# Designing an antibody against an Anaeromicrobium rubrerythrin domain

The binder covers a helical surface of a rubrerythrin diiron-binding domain-containing protein from Anaeromicrobium, where leucines lie among charged and aromatic side chains.

Target sequence: MKNEDILKDLLGTKTENQRMYNEFMIKSRNPELRKLFLDLRDDEMRYISELQQKIEKLEAKPNILSHVFSTRLNN

Starting antibody Fv: VH: QVQLQQPGAELVQPGTSVRLSCKASGYTSTSDKIHWVKQRPGQGLEWIGEIFVFFGITNYNEKFKTKATLTVDKSSSTAYMQLSSLTSEDSAVYYCTRSRVHEPRFDYWGQGTLVTVSA VL: DIQMTQSPASLSASVGETVTITCRASGNISINLAWYQQKQGKSPQLLVYNAFFLEDGVPSRFSGSESGTQYSLKINSLQPEDFGSYYCQHNYNTPWTFGSGTKLELK

A model of the two together, with the target as the first chain:
């Protein structure tokens, strides 16, 4: 439970960062700052994709999840 | 892919300073940080500090705050570390390595510079 | 500052064995942990980040795990190319402290 919950909390944090950088990129008039916010947004988008894949794999392995997280499934 | 190029060796005298270089090439990002890591012969890894390339903002391990000074030349994509007041304890391999602001893992490493402080 | 206590300092194993290396953080690092491999005379290479995620190109016989403040690197079915030194590193806050290392010798 803690590991899966930590990953989901991290996913939430990264999603908010991506939205924030996207907004900063759109609003910025300085081309160098816009490029920085674009790169930061793209970094977070890639990270979000990796986290979603890892969370999906953990949830898609019922035998492994059942043995490792049996207490968590009862929550 | 990112490549970090470091000179192979530096032979220096005690009491002097040396400036080590780390030239980045390939796919780089404005969100890149360059980190420096010390390894004495047969010993483990020590994090010295980091520089956020875009703003030139540095953070140092307190142990190295008076020993090391990190700078970057954005036009040449080169990060520098100056080591001052060299002693034999500074003889080591010094690596540069890269992370991104929100991904603080070291995914690309230079080959290291062997600094030898001769008595 | 968060310290990483890594064990064992050295270990010997045969090809085909499974080994586990551990690091314990002195405080909560919330899966902000990486594992590096360093072969003799070479630069370190990233194996695992965020405690669980294999870096691209790393064989699936490597895996990372977490229990509280204890983090483990498991290497299933050791191969001759796996010998060398292994380091954990937390990346929760600066300083980004490394563990003291584990030298893995293949027999």

HC and LC mark the antibody's heavy and light chains, each numbered sequentially. Unmarked residues belong to the target. All structures and outcomes here are computed, and none is measured in an assay. Each round is compared with the baseline, the best design so far.

## HC S29Y

HC Ser29, in CDR-H1, hydrogen-bonds to Asp39. Is S29Y expected to enhance or reduce affinity?

It is expected to reduce it. The tyrosine finds no steady partner, and neighbouring HC Thr30 loses Leu36 and Asp39. The bulky ring may disturb the loop.

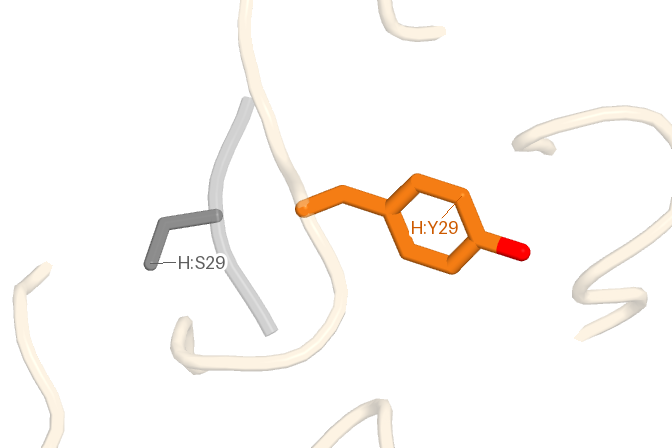
HC S29Y, with no target residue close enough to draw; close-ups show old side chains in gray, new ones in orange and target residues in blue. Dashes in these pictures mark polar contacts in a single prediction; the description keeps to bonds found in a majority of the models.

## HC F54Q

HC Phe54, in CDR-H2, rests against Glu32, Leu33 and Leu36. Does F54Q leave predicted binding unchanged?

No, it goes down. Glutamine only grazes Glu32, although HC Phe52 now meets Leu36. A polar amide is probably a poor cover for two leucines.

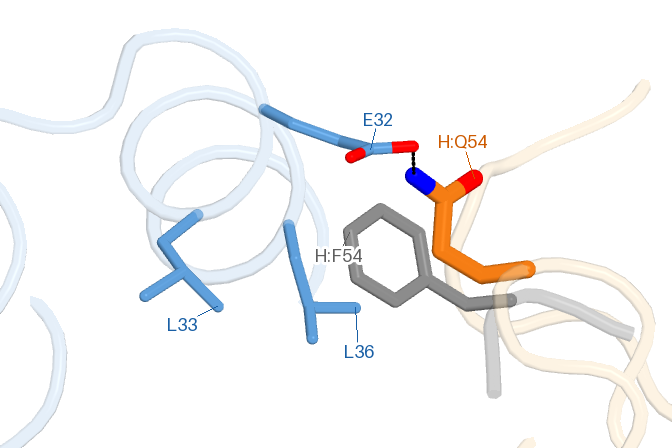
HC F54Q with target Glu32, Leu33 and Leu36.

## HC S29L and HC R100K

HC Ser29 bonds to Asp39, while HC Arg100, in CDR-H3, forms a salt bridge with Asp43 near the like-charged Arg46. With both replaced, is modelled binding tighter, looser or the same?

About the same, so the baseline stays. Lysine keeps the bridge, but position 29 and HC Thr30 again lose their contacts. New packing by the lysine, HC Ser31 and HC Phe52 may compensate.

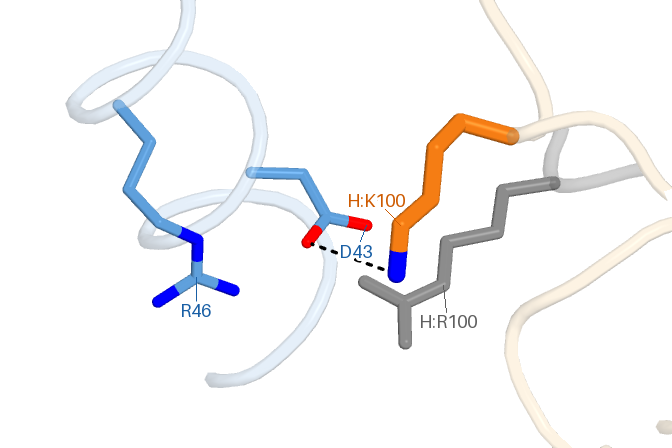
HC R100K with target Asp43 and Arg46.

## LC I31L and LC F53Y

LC Ile31, in CDR-L1, touches Ile6, and LC Phe53, in CDR-L2, lies against Leu7, Leu51 and Lys54. Do these mutations enhance predicted binding?

No, it is greatly diminished, and the antibody cannot be placed reliably. A hydroxyl among leucines or a differently branched side chain could be responsible.

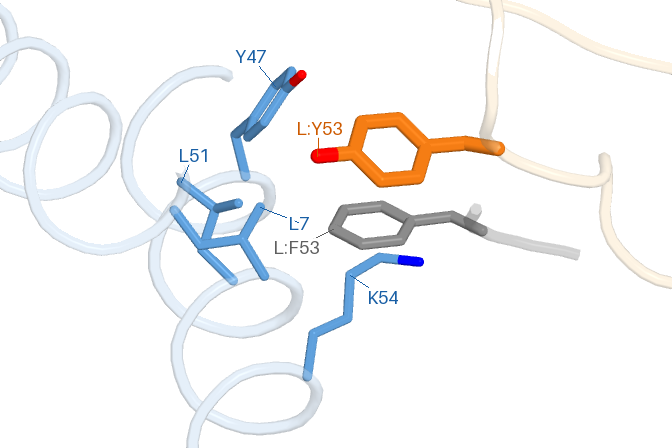
LC F53Y with target Leu7, Tyr47, Leu51 and Lys54.

## HC S31K

HC Ser31, in CDR-H1, sits against Leu40 and hydrogen-bonds to Asp43. Does computed binding rise after S31K?

No, it falls steeply, leaving no trustworthy arrangement of the complex. Despite the acidic residues nearby, lysine is probably too long for this spot.

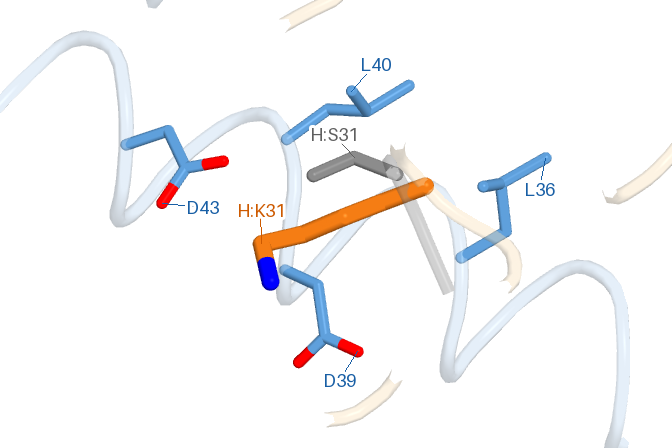
HC S31K with target Leu36, Asp39, Leu40 and Asp43.

## HC R100Y and LC F52N

HC Arg100 pairs with Asp43, and LC Phe52, in CDR-L2, touches Asn3. Are these mutations expected to enhance or reduce affinity?

A large reduction is expected, and the binding geometry becomes uncertain. Tyrosine cannot form the salt bridge that lysine preserved, a plausible cause, though LC F52N may contribute.

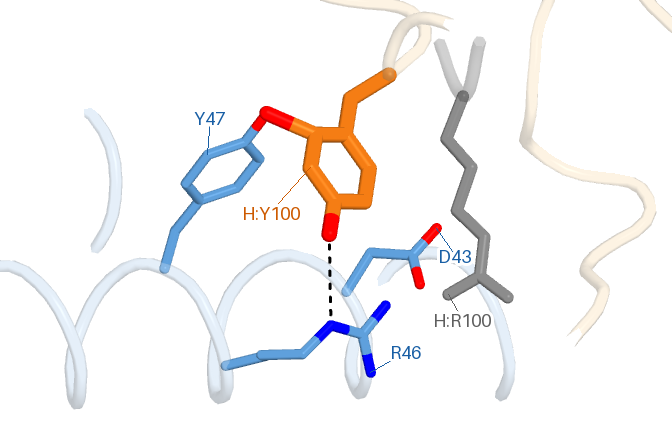
HC R100Y with target Asp43, Arg46 and Tyr47.

## HC S31N and HC F55L

HC Ser31 contacts Leu40 and Asp43, while HC Phe55, in CDR-H2, leans on Leu36. Does this pair leave predicted binding unchanged?

No, it drops sharply, with no dependable placement. Even asparagine may crowd position 31, or leucine may cover Leu36 less well than a ring.

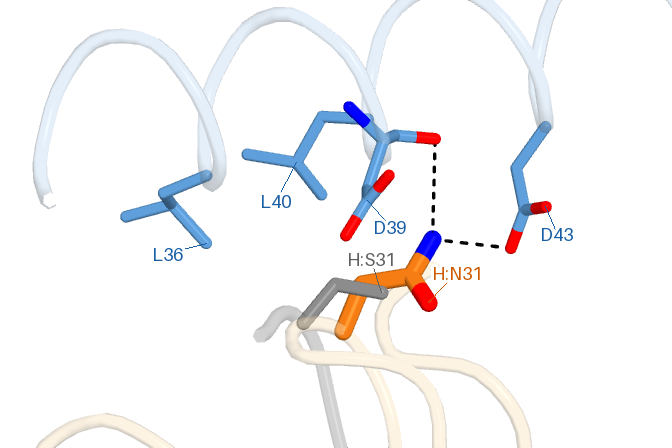
HC S31N with target Leu36, Asp39, Leu40 and Asp43.

## LC L54I and LC E55R

In CDR-L2, LC Leu54 just brushes the target's Lys54, and LC Glu55 has no steady partner. What is the modelled verdict on these mutations: tighter, looser or the same?

Tighter, and both enter the baseline. Neither new residue holds a steady contact, but LC Phe52 gains Leu7 and Lys54, and LC Phe53 trades Leu51 for Glu50. The benefit seems indirect, perhaps through repositioning the loop.

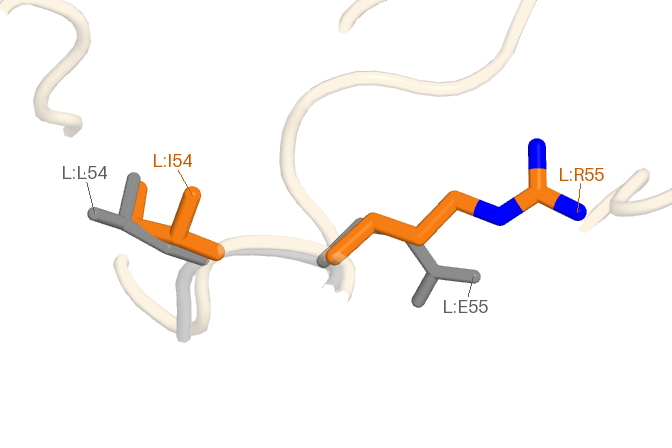
LC L54I and LC E55R, with no target residue near enough to draw.

## LC F52D

LC Phe52 now lies against Asn3, Leu7 and Lys54. Is predicted binding enhanced by F52D?

Yes, and the mutation joins the baseline. Aspartate forms a salt bridge with Lys54, which apparently outweighs the loss of the ring's packing and of LC Ile31's contact with Ile6.

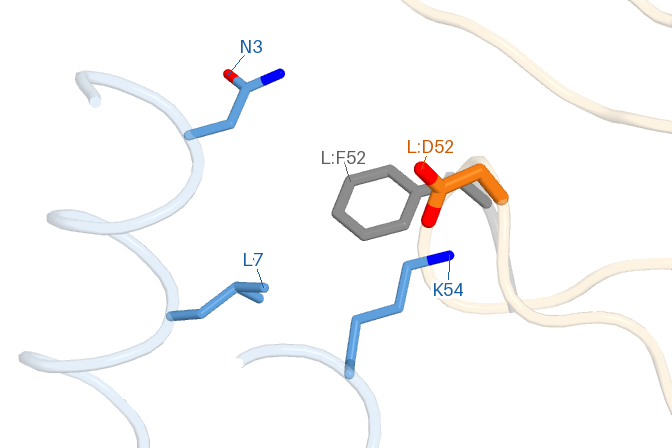
LC F52D with target Asn3, Leu7 and Lys54.

## HC S31D and HC F52S

HC Ser31 bonds to Asp43 beside Leu40, and HC Phe52, in CDR-H2, skims Leu36. Does computed binding rise when both change?

No, it falls a long way, and the complex is poorly defined. Aspartate would put a negative charge beside Asp43, though removing the ring could also matter.

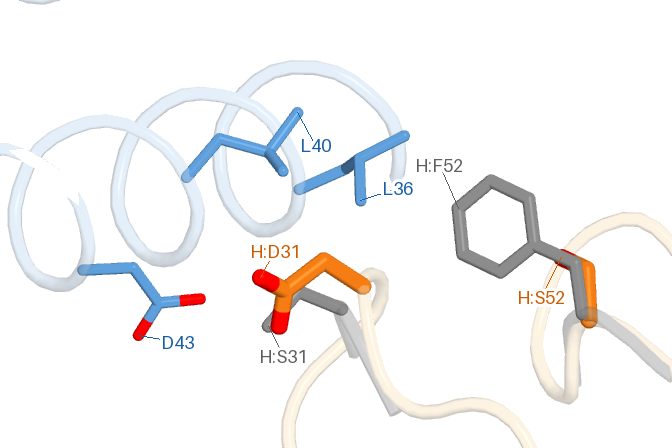
HC S31D and HC F52S laid onto the baseline pose, with target Leu36, Leu40 and Asp43.

## HC F55L and LC D52Q

HC Phe55 covers Leu36, and LC Asp52 pairs with Lys54. Should these mutations be expected to enhance or reduce affinity?

They are expected to reduce it greatly. Glutamine loses the bridge and only grazes Asn3, leucine has no steady contact, and HC Phe54 leaves Leu33. Both ends of the interface suffer, so either mutation may be responsible.

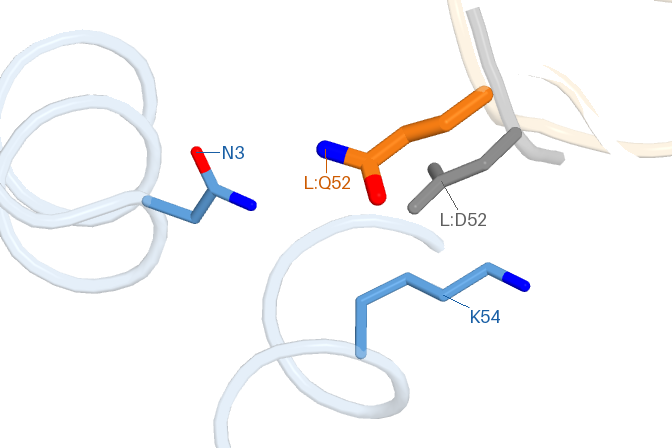
LC D52Q with target Asn3 and Lys54.

## LC N50Y

LC Asn50, in CDR-L2, hydrogen-bonds to Tyr47. Is predicted binding unchanged by N50Y?

No, it goes down. The new ring packs against Tyr47 without the hydrogen bond, and framework LC Tyr49 loses its packing with Glu50. A compact polar side chain seems to fit better.

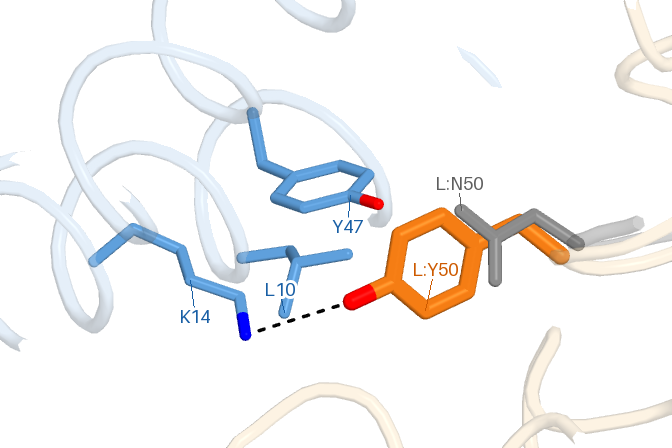
LC N50Y with target Leu10, Lys14 and Tyr47.

## HC F54N and HC H102M

HC Phe54 covers Glu32, Leu33 and Leu36. HC His102, in CDR-H3, hydrogen-bonds to Tyr21 and lies against it and Glu44. Do these mutations give tighter, looser or similar modelled binding?

Much looser, with no reliable pose. Asparagine may share glutamine's mismatch with the leucines, and methionine lacks histidine's hydrogen-bonding nitrogens, but the effects cannot be separated.

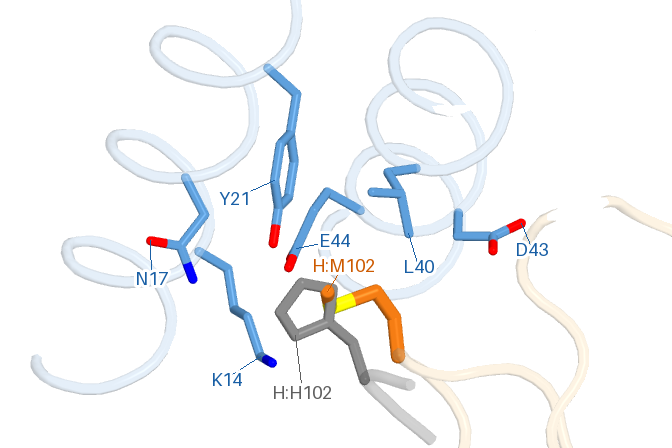
HC H102M with target residues including Tyr21, Leu40 and Glu44.

## HC F54Y and LC D52R

HC Phe54 sits on the Leu33 and Leu36 patch, while LC Asp52 bridges to Lys54. Does this variant enhance predicted binding?

No, it is severely diminished, and the antibody's position is uncertain. Arginine likely turns attraction to Lys54 into repulsion. The added hydroxyl's role is unresolved.

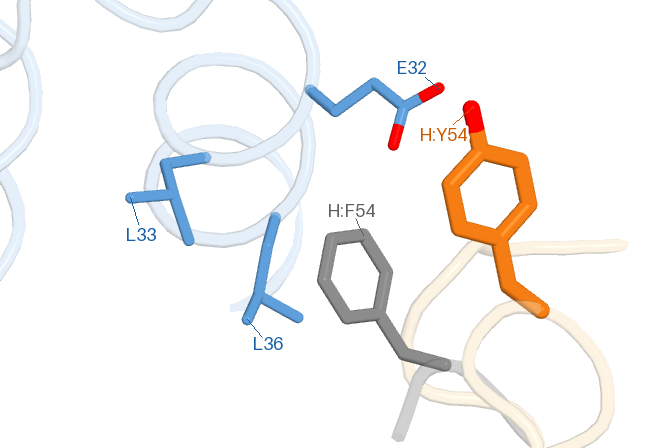
HC F54Y with target Glu32, Leu33 and Leu36.

## HC F54I and HC R105Y

HC Phe54 contacts Glu32, Leu33 and Leu36, and HC Arg105, in CDR-H3, lightly touches Glu50. Does computed binding rise after these mutations?

No, it stays roughly flat, and the baseline stands. Isoleucine keeps Glu32 and Leu36, tyrosine has no steady partner, and HC Lys74 gains a salt bridge with Glu32. Nonpolar character may matter more than aromaticity at HC position 54.

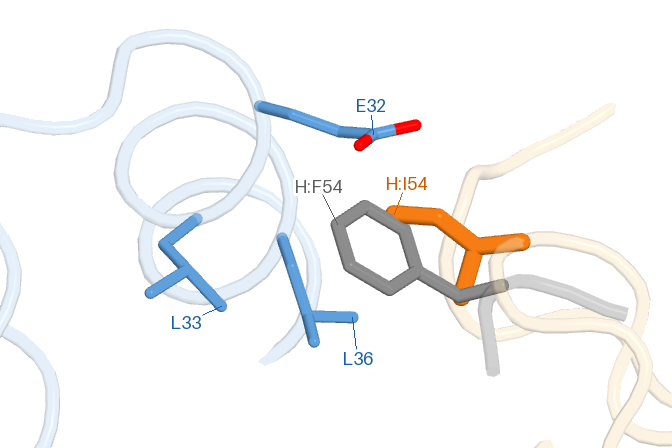
HC F54I with target Glu32, Leu33 and Leu36.

## HC E103L and LC A51R

HC Glu103, in CDR-H3, pairs with Arg46 but sits near the like-charged Asp43. LC Ala51, in CDR-L2, makes no steady contact. Are these mutations expected to enhance or reduce affinity?

They are expected to enhance it, and both enter the baseline. Leucine packs against Asp43 and Tyr47, arginine hydrogen-bonds to Asn3, and HC His102 adds Leu40 packing and a bond to Glu44. Relieved repulsion and added contacts may both help, though neither mutation is tested alone.

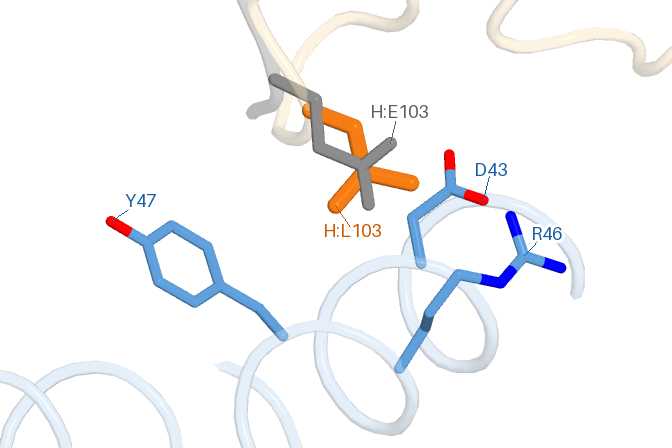
HC E103L with target Asp43, Arg46 and Tyr47.

## LC N50Y and LC I54L

LC Asn50 bonds to Tyr47, while LC Ile54 has no steady partner. Do these mutations leave predicted binding unchanged?

No, it goes far down. Tyrosine again replaces the hydrogen bond with packing, and the restored leucine makes no steady contact. The contacts do not explain why the drop exceeds that for N50Y alone.

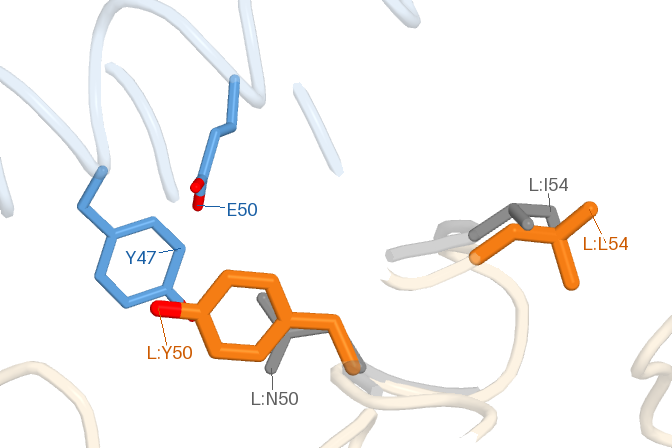
LC N50Y and LC I54L with target Tyr47 and Glu50.

## The best design

The best design carries HC E103L and LC A51R, F52D, L54I and E55R. It is predicted to bind far better than the start, through a confidently modelled interface.

Final sequence: VH: QVQLQQPGAELVQPGTSVRLSCKASGYTSTSDKIHWVKQRPGQGLEWIGEIFVFFGITNYNEKFKTKATLTVDKSSSTAYMQLSSLTSEDSAVYYCTRSRVHLPRFDYWGQGTLVTVSA VL: DIQMTQSPASLSASVGETVTITCRASGNISINLAWYQQKQGKSPQLLVYNRDFIRDGVPSRFSGSESGTQYSLKINSLQPEDFGSYYCQHNYNTPWTFGSGTKLELK

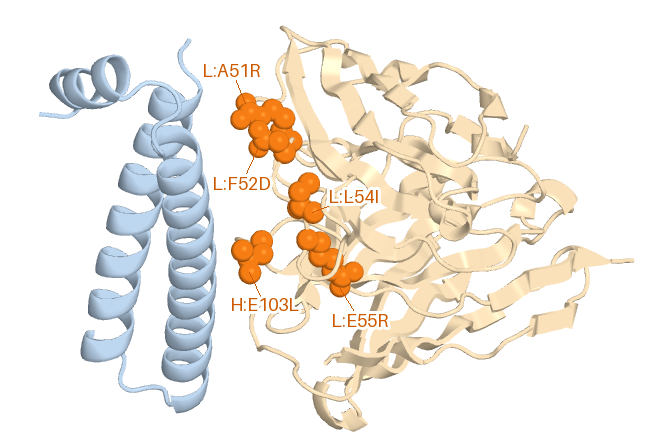
The final complex, with the target pale blue, the binder pale orange and side chains that differ from the start as orange spheres.

## What this target wants

The predictions favor nonpolar cover for the target's leucines: phenylalanines at HC 54 and 55 over Leu36, HC Val101 on Leu40, and LC Phe53 on Leu7 and Leu51. Compact hydrogen-bonding side chains suit HC 29 to 31, facing Asp39 and Asp43, and LC 50, facing Tyr47. HC His102 supplies bonds to Tyr21 and Glu44.

Charges are favored opposite their partners, positive at HC 100 for Asp43 and negative at LC 52 for Lys54. Leucine at HC 103 with arginine at LC 51, and isoleucine with arginine at LC 54 and 55, are supported only as pairs.

The predictions argue against enlarging HC Ser31, tyrosine at HC 29 or LC 50, polar amides at HC 54, and like charges beside Asp43 or Lys54.